The target was ferrous iron transport protein A from Bacillota.

Target sequence: MHHADTVTPENCHTHSAGGPRVPLSFVRAGKEATVQSVSGKDETKRFLGSLGLVEGAHVCVISEMNGDVIVKVKGTRVAISKSMARRVMTV

Starting minibinder sequence: DPILDKIYAKILKALLSLIKQGKIKNGDEFIFVFEISKEYLKKNKINKKFLKRLAKRWQKKINKEIRKFGFTAKVKAELEEKFLAIILRFSLAQ

This is the structural model for those sequences.
């Protein structure tokens, strides 16, 4: 049995429930966040959903690069521009 | 193109940083998404042929930089027409 809340070498910490709602672009490296909503046009939401960025999904921010983020979602590492990351609201 | 050059520089910096930190393993895939306007797409004639050439060029350039760390990359570039974005998939191997 492994403990899902254990910090990995990628330094992701479980985000406490009930914290402030922030865009994914504001989540610091080393933090896990839960997707609350995805804003934008239907096609943008569908694309982000195809990457696993849907309501209730757990996202671990691995790195931040000049406003862009590299996240781990469903075991896949995805680099998302700041403009796209801002459309993903997290808690 | 200065916008595309900046995207390439960001991607290379990100990959080199993760490689140097030991955070990349064989088989890792990175998906970079870059929104573009319809005007930019038309003005710069961005289509499937353009993206295939871009992917080949970027694959060559990025492998020149990462091979010394024991990695190679395969690069695929696609246009997502429904929301006008360039999708870049980097598949890394040791």
């Amino acid at each position: 049995m492994h403990h899902a809340d254990t910090v990995t070498p990628e330094n992701c910490h479980t985000h406490s429930a009930g914290g402030p709602r922030v865009p994914l672009s504001f989540v610091r490296a080393g933090k896990e966040a839960t997707v609350q909503s995805v804003s934008g046009k239907d096609e943008t939401k569908r694309f982000l959903g195809s990457l696993g960025l849907v309501e209730g999904a757990h996202v671990c921010v691995i790195s931040e690069m000049n406003g862009d983020v590299i996240v781990k979602v469903k075991g896949t590492r995805v680099a998302i521009s700041k403009s796209m990351a801002r459309r993903v609201m997290t808690v | 193109d200065p916008i595309l050059d900046k995207i390439y520089a960001k991607i290379l910096k990100a990959l080199l940083s993760l490689i140097k930190q030991g955070k990349i393993k064989n088989g890792d895939e990175f998906i970079f998404v870059f929104e573009i306007s319809k005007e930019y797409l038309k003005k710069n004639k961005i289509n499937k042929k353009f993206l295939k050439r871009l992917a080949k060029r970027w694959q060559k350039k990025i492998n020149k930089e990462i091979r010394k760390f024991g990695f190679t990359a395969k690069v695929k570039a696609e246009l997502e027409e429904k929301f006008l974005a360039i999708i870049l998939r980097f598949s890394l191997a040791q």

All structures and outcomes described here were predicted by a structural model and, though plausible, were not verified by measurement.

## Step 1: D28Q/R57L

Two charged binder residues were made neutral, Asp28 in the first strand and Arg57 in the third helix. Their contacts were unknown, because the starting design could not be placed reliably on the target. Predicted affinity decreased, and the starting design remained the running best. The variant's placement was also uncertain, so no contact could explain the loss.

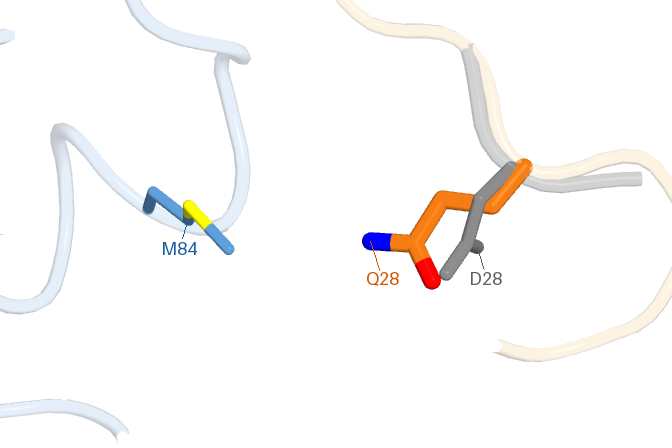
D28Q near target Met84, with the old binder laid onto the new pose, the old side chain in gray, the new one in orange and target residues in blue. Throughout, dashed lines are the polar contacts of just the one model drawn; some don't hold up in repeat predictions, and the text doesn't count them.

## Step 2: V33D/I87V

Binder Val33, in the first strand, became aspartate, and Ile87, in the third, was shortened to valine. Neither had known partners on the target. The result was a predicted loss, and the pair was discarded. No dependable binding mode emerged. Aspartate is a poor strand former and may have weakened the sheet, but the two effects were not separated.

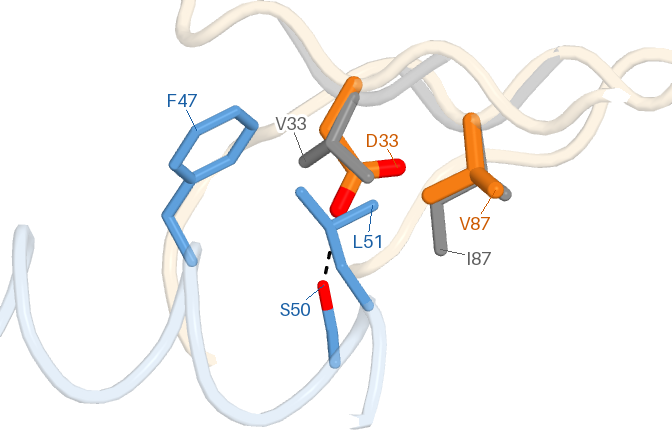
V33D/I87V with target Phe47, Ser50 and Leu51, the old binder superimposed on the new pose.

## Step 3: E35V

Valine replaced Glu35, a residue of the binder's first strand whose contacts were likewise undefined. Predicted affinity was essentially unchanged, and the starting design was retained. With both complexes uncertain, the comparison said little about what this position needed.

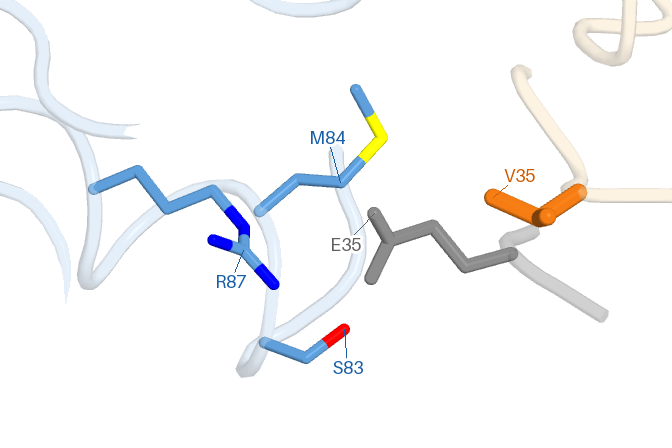
E35V beside target Ser83, Met84 and Arg87.

## Step 4: D28Q/K38Y

Binder Asp28 again became glutamine, now together with tyrosine in place of Lys38 in the second helix. Neither original residue had assignable contacts. The pair produced a large predicted gain and became the running best.

The binder now adopted a defined position, with its first strand hydrogen-bonded to a strand of the target. Its Gln28 lay against target Arg77, whereas its Tyr38 made no consistent contact. It would be tempting to credit the glutamine, but D28Q had also been part of the loss in step 1, and neither substitution was tested alone. The gain could be assigned only to the pair.

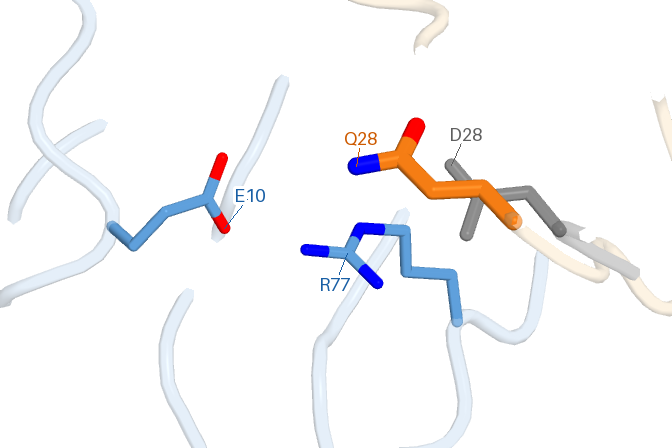
D28Q with target Glu10 and Arg77.

## Step 5: G22L

Leucine was introduced at binder Gly22, a loop residue with no regular contact with the target. The substitution was predicted to destabilize the complex greatly and was dropped.

The leucine found no partner either, but the binder shifted. Its Leu18, Ile31 and Val33 gained contacts with target Met65, Val78 and Leu51, respectively. Meanwhile, binder Lys10 lost its salt bridge to target Asp68, binder Lys23 its hydrogen bond to the backbone of target Ile62, and binder Phe32 its contact with target Ala79. Glycine permits backbone angles that are costly for leucine, so the loop may have needed it to position the surrounding residues.

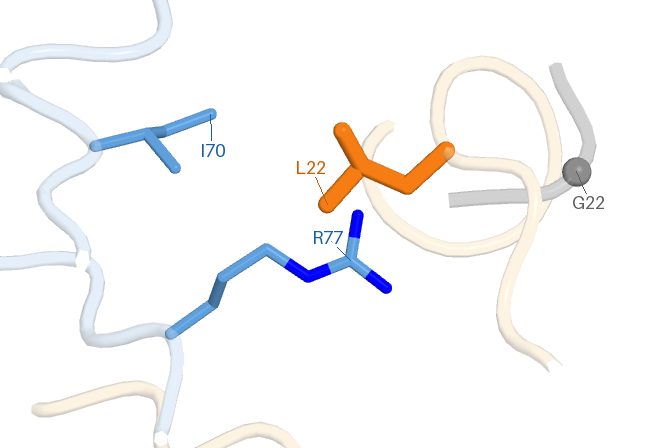
G22L with target Ile70 and Arg77, the old binder overlaid on the new pose.

## Step 6: E29K

This substitution reversed the charge of Glu29, in the binder's first strand, which only grazed target Arg77. Predicted affinity decreased sharply, and the glutamate was kept. The variant could no longer be positioned with confidence. Repulsion between lysine and the arginine was a possible cause, since charges interact even without close packing.

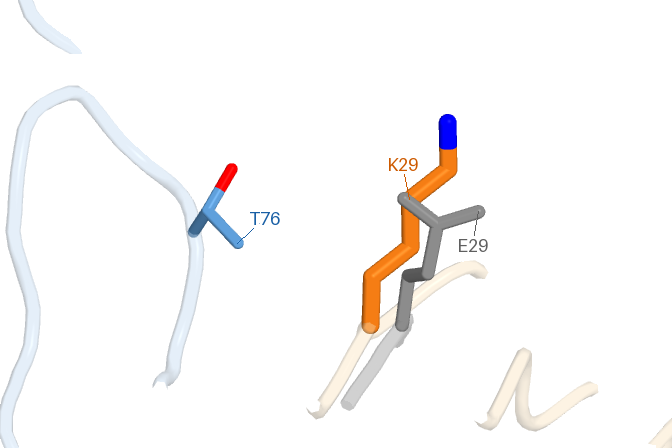
E29K near target Thr76.

## Step 7: K82Y

Binder Lys82, a loop residue that rested against target Glu43 and formed a salt bridge with it, was changed to tyrosine. The variant was far inferior by the score and was set aside. Its binding mode was uncertain. Removing the positive charge may have contributed, as may the difficulty of fitting a rigid ring where a flexible chain had been.

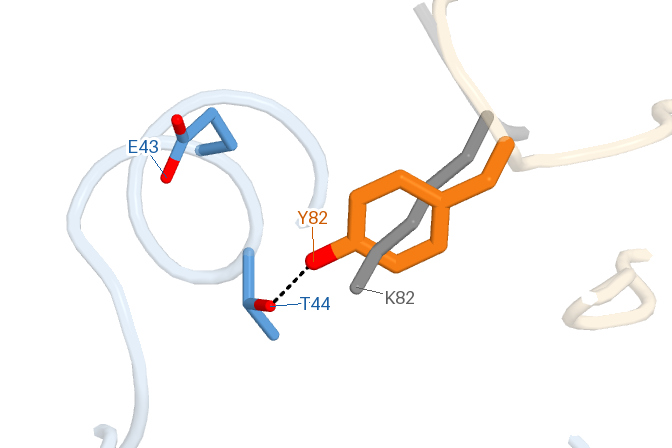
K82Y with target Glu43 and Thr44.

## Step 8: V33A

Binder Val33 was trimmed to alanine. Its side chain had nestled among target Phe47, Ile80 and Met84, while its backbone was hydrogen-bonded to that of target Ala79. A large predicted loss followed, so the valine stayed.

No reliable complex was obtained with alanine. Valine probably served two purposes, filling a hydrophobic patch and, through its β-branched shape, favoring the extended backbone needed for strand pairing. Alanine does both less well, as does the aspartate tried in step 2.

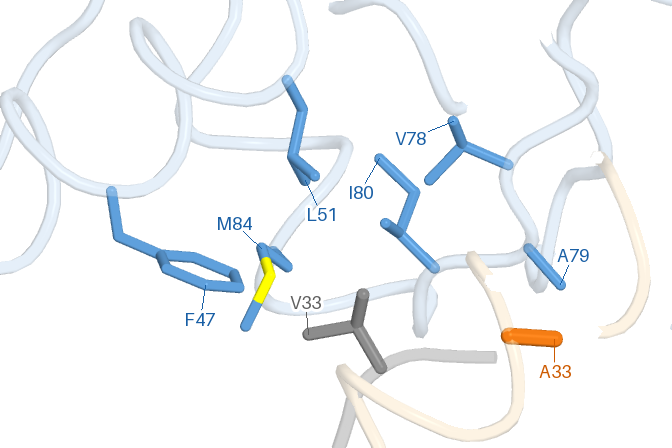
V33A laid onto the earlier design's pose, among target Phe47, Leu51, Val78, Ala79, Ile80 and Met84.

## Step 9: L18A/E81L

Alanine replaced Leu18 in the binder's first helix, which had touched target Ile70. Leucine replaced binder Glu81, a loop residue that formed a salt bridge with target Arg46 but also lay near the like charge of target Glu43. Together they were predicted to destabilize the complex severely, and neither was carried forward.

Binder Leu81 packed against target Glu43, and binder Lys23 gained a backbone hydrogen bond to target Arg77. However, neither Ala18 nor Phe30 of the binder now engaged target Ile70. Losing this hydrophobic cover and the salt bridge probably outweighed any relief of repulsion.

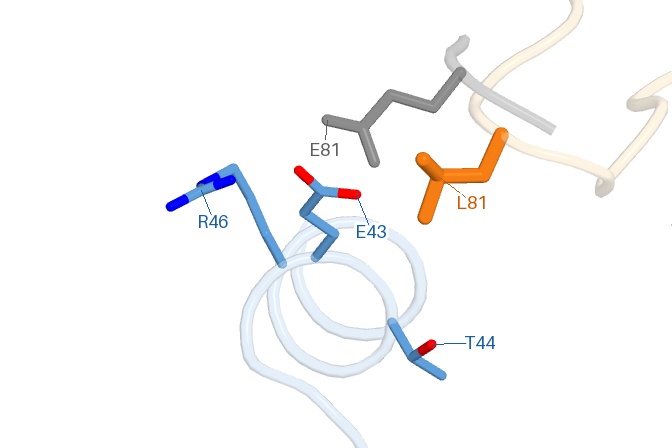
E81L with target Glu43, Thr44 and Arg46.

## Step 10: F30I

Phe30, in the binder's first strand, lay against target Ile70 and Arg77 and was exchanged for isoleucine. Predicted affinity increased, and the variant became the running best.

Of those two partners, the isoleucine kept only Arg77, but contacts appeared elsewhere. Binder Lys13 met target Met65, and both Gln28 and the backbone of Lys23 in the binder formed hydrogen bonds to target Arg77. A smaller, β-branched hydrophobic residue may have supported the strand while letting its neighbors settle closer to the target.

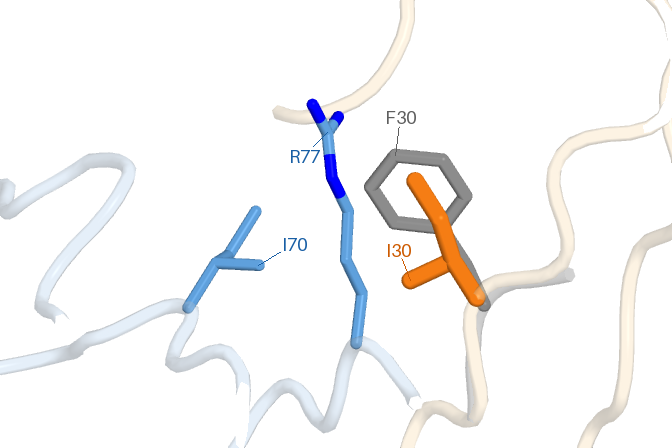
F30I with target Ile70 and Arg77.

## Step 11: E80P

Proline took the place of binder Glu80, a loop residue in contact with target Phe47. This design was superior by the score and became the running best, carrying D28Q/F30I/K38Y/E80P.

The proline maintained the contact with target Phe47, and binder Val33, Glu35 and Ile87 picked up packing against target Ile80, Met84 and Phe47, respectively. Three polar interactions disappeared: the hydrogen bond from binder Gln28 to target Arg77, and the hydrogen bond and salt bridge that binder Tyr38 and Lys82 had been making with target Glu43. Proline likely stiffened the loop and offered the aromatic ring a less polar neighbor. Because the Lys82 salt bridge was dispensable here, its removal may not fully explain step 7.

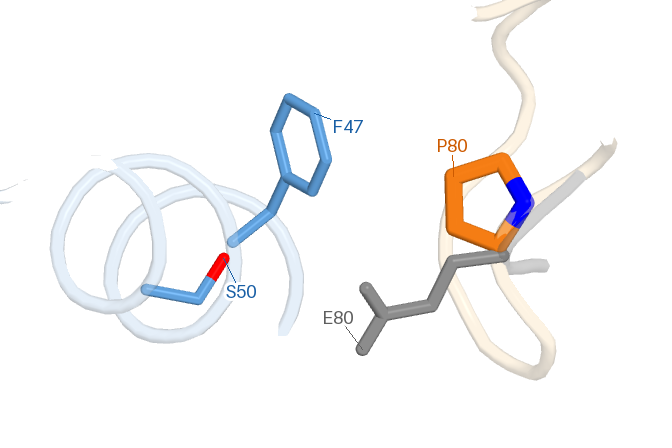
E80P beside target Phe47 and Ser50.

## Step 12: I30A/F83L

Two hydrophobic binder side chains were made smaller. Ile30 had leaned on target Arg77, and Phe83, in a loop, had spanned target Glu43, Thr44, Phe47 and Met84. The predicted loss was large, and the running best was unchanged.

Binder Ala30 scarcely reached target Arg77, and binder Leu83 retained only target Phe47. Binder Gln28 also lost its packing against the arginine, although binder Lys23 gained some against target Ile62. Reduced surface coverage was the likely cause, but the share due to each substitution was unknown.

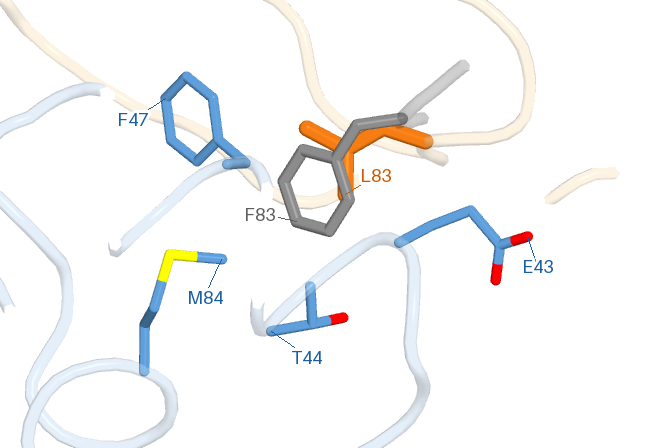
F83L with target Glu43, Thr44, Phe47 and Met84.

## Step 13: I30F

Binder Ile30, in contact with target Arg77, was returned to the original phenylalanine. Predicted affinity decreased markedly, and the reversion was rejected. The variant had no well-defined placement. The direction agreed with step 10, suggesting that the ring suited this strand position less well whether or not the binder carried Pro80.

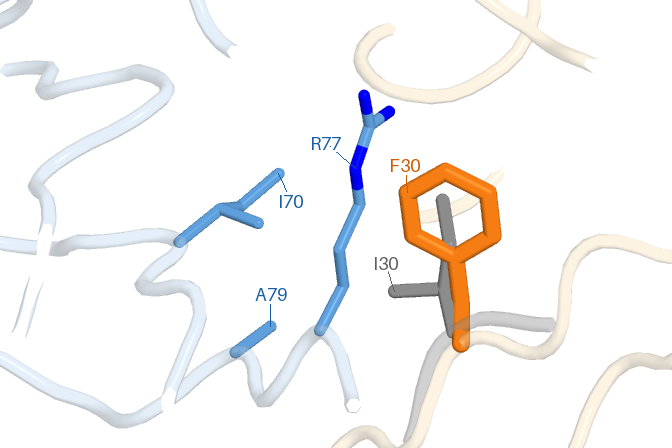
I30F with target Ile70, Arg77 and Ala79.

## Step 14: I30F/Q94N

The same reversion beside target Arg77 was combined with asparagine at Gln94, the binder's last residue, which had no persistent target contact. By the score, the double variant was far inferior, and it was not kept.

This time the contacts could be read. Binder Phe30 touched target Ile70 and Arg77, and binder Asn94 remained free. Two interactions gained in step 10 were lost: binder Lys13 with target Met65, and the backbone of binder Lys23 with target Arg77. The ring thus appeared to make an extra contact at the expense of other residues.

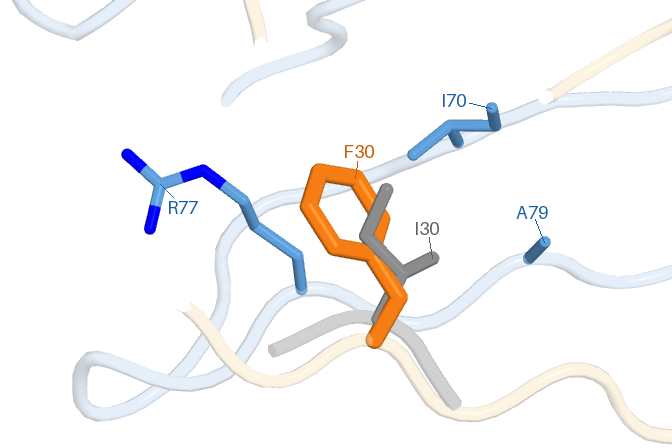
I30F in the double variant, with target Ile70, Arg77 and Ala79.

## Step 15: E35Y

Tyrosine replaced Glu35 in the binder's first strand, which packed against target Met84 and formed a salt bridge with target Arg87. The substitution was predicted to destabilize the complex strongly and was discarded.

The tyrosine still touched the methionine but could not supply the salt bridge. Contacts of binder Val33 with target Ile80 and of binder Pro80 with target Phe47 also vanished, suggesting that the added bulk disturbed nearby packing.

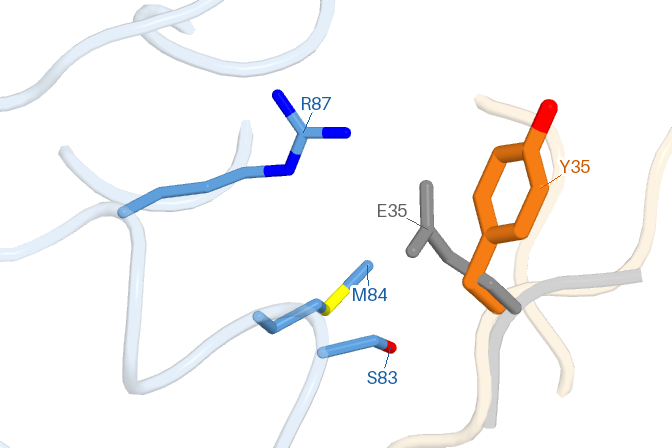
E35Y with target Ser83, Met84 and Arg87.

## Step 16: I30E

Glutamate was substituted for binder Ile30, which rested on target Arg77. The outcome was a large predicted loss, and isoleucine was retained. Although a salt bridge might have been expected, no trustworthy binding mode was found. The position probably called for nonpolar contact with the arginine's long side chain and a strong preference for strand geometry, both of which isoleucine provides better.

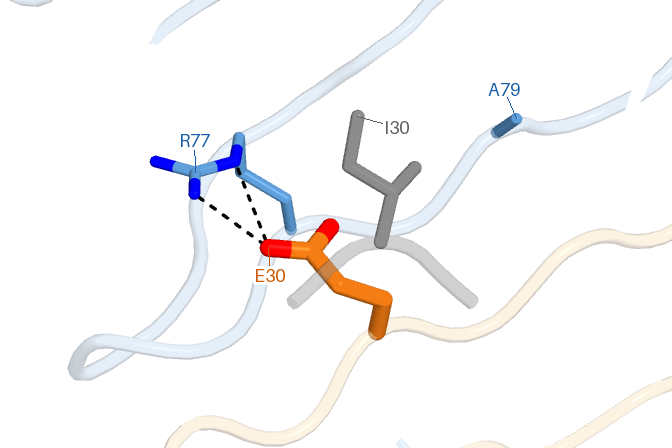
I30E near target Arg77 and Ala79.

## Step 17: E35V

The substitution from step 3 was repeated, now with binder Glu35 touching target Met84 and paired with target Arg87. Predicted affinity decreased steeply, so the glutamate remained.

Valine preserved the methionine contact, and no changes appeared elsewhere, leaving the missing salt bridge as the likeliest cause. Tyrosine had lacked the same charge. A substitution that was neutral in a poorly defined complex had become costly once the residue had a partner.

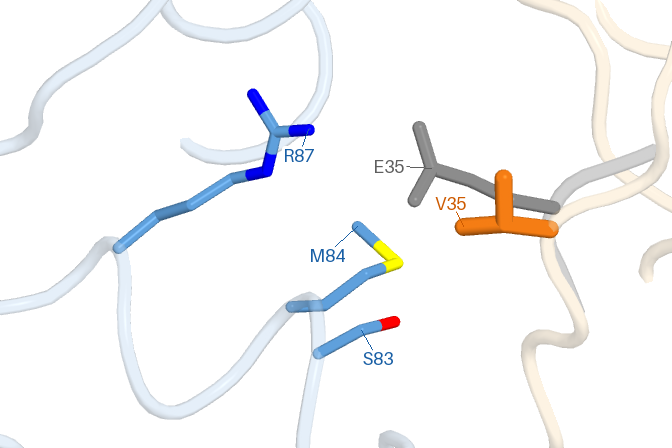
E35V with target Ser83, Met84 and Arg87.

## Step 18: K10I

Lys10, in the binder's first helix, formed a salt bridge with target Asp68 and was replaced by isoleucine. This brought a large predicted loss and was not adopted. The variant could not be placed reliably. The ion pair may have anchored the helix to the target, and isoleucine may also have suited the helix less well.

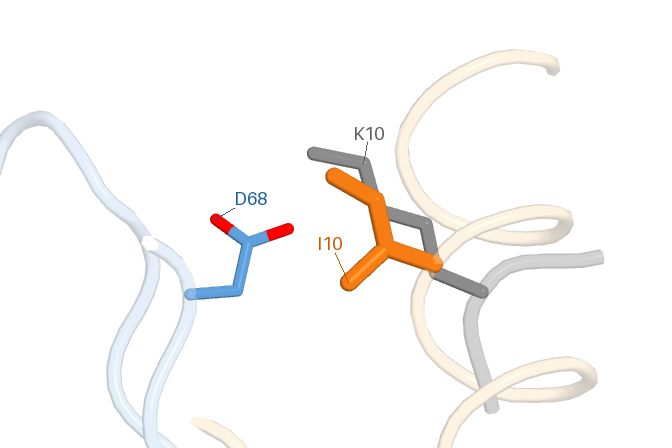
K10I beside target Asp68.

## The resulting design

The best design overall was that of step 11. With D28Q/F30I/K38Y/E80P, it was far superior to the starting design by the score and had a confidently predicted interface.

Final sequence: DPILDKIYAKILKALLSLIKQGKIKNGQEIIFVFEISYEYLKKNKINKKFLKRLAKRWQKKINKEIRKFGFTAKVKAELPEKFLAIILRFSLAQ

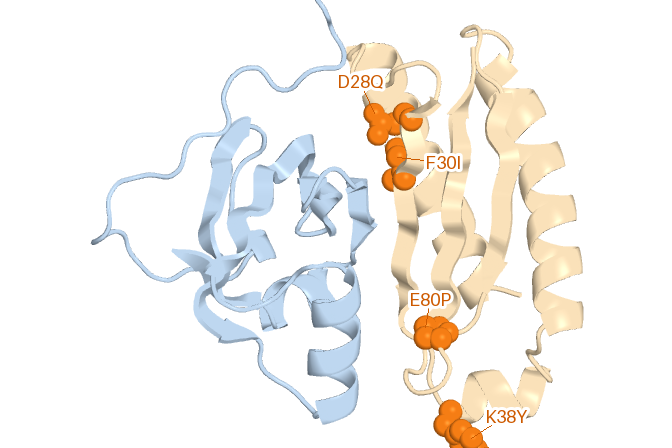
The whole final complex, with the target in pale blue, the binder in pale orange and the side chains that differ from the start as orange spheres.

The predictions favored a binder built around strand pairing, with the backbone of its Ile31 bonded to target Arg77 and Ala79 and that of its Val33 to target Ala79. Along this strand, β-branched hydrophobic residues were preferred at two binder positions: Ile30, which joined Gln28 against target Arg77, and Val33, against target Phe47, Ile80 and Met84. Binder Pro80, Phe83 and Ile87 added nonpolar cover around target Phe47, and binder Leu18 covered target Ile70, although of these four only the proline was tested alone.

Around this core, the predictions favored complementary charges, particularly binder Lys10 opposite target Asp68 and binder Glu35 opposite target Arg87. In the binder, they disfavored removing either charge, shrinking Val33, placing an aromatic or acidic residue at position 30, reversing the charge of Glu29, and putting leucine in place of Gly22 or tyrosine in place of Lys82.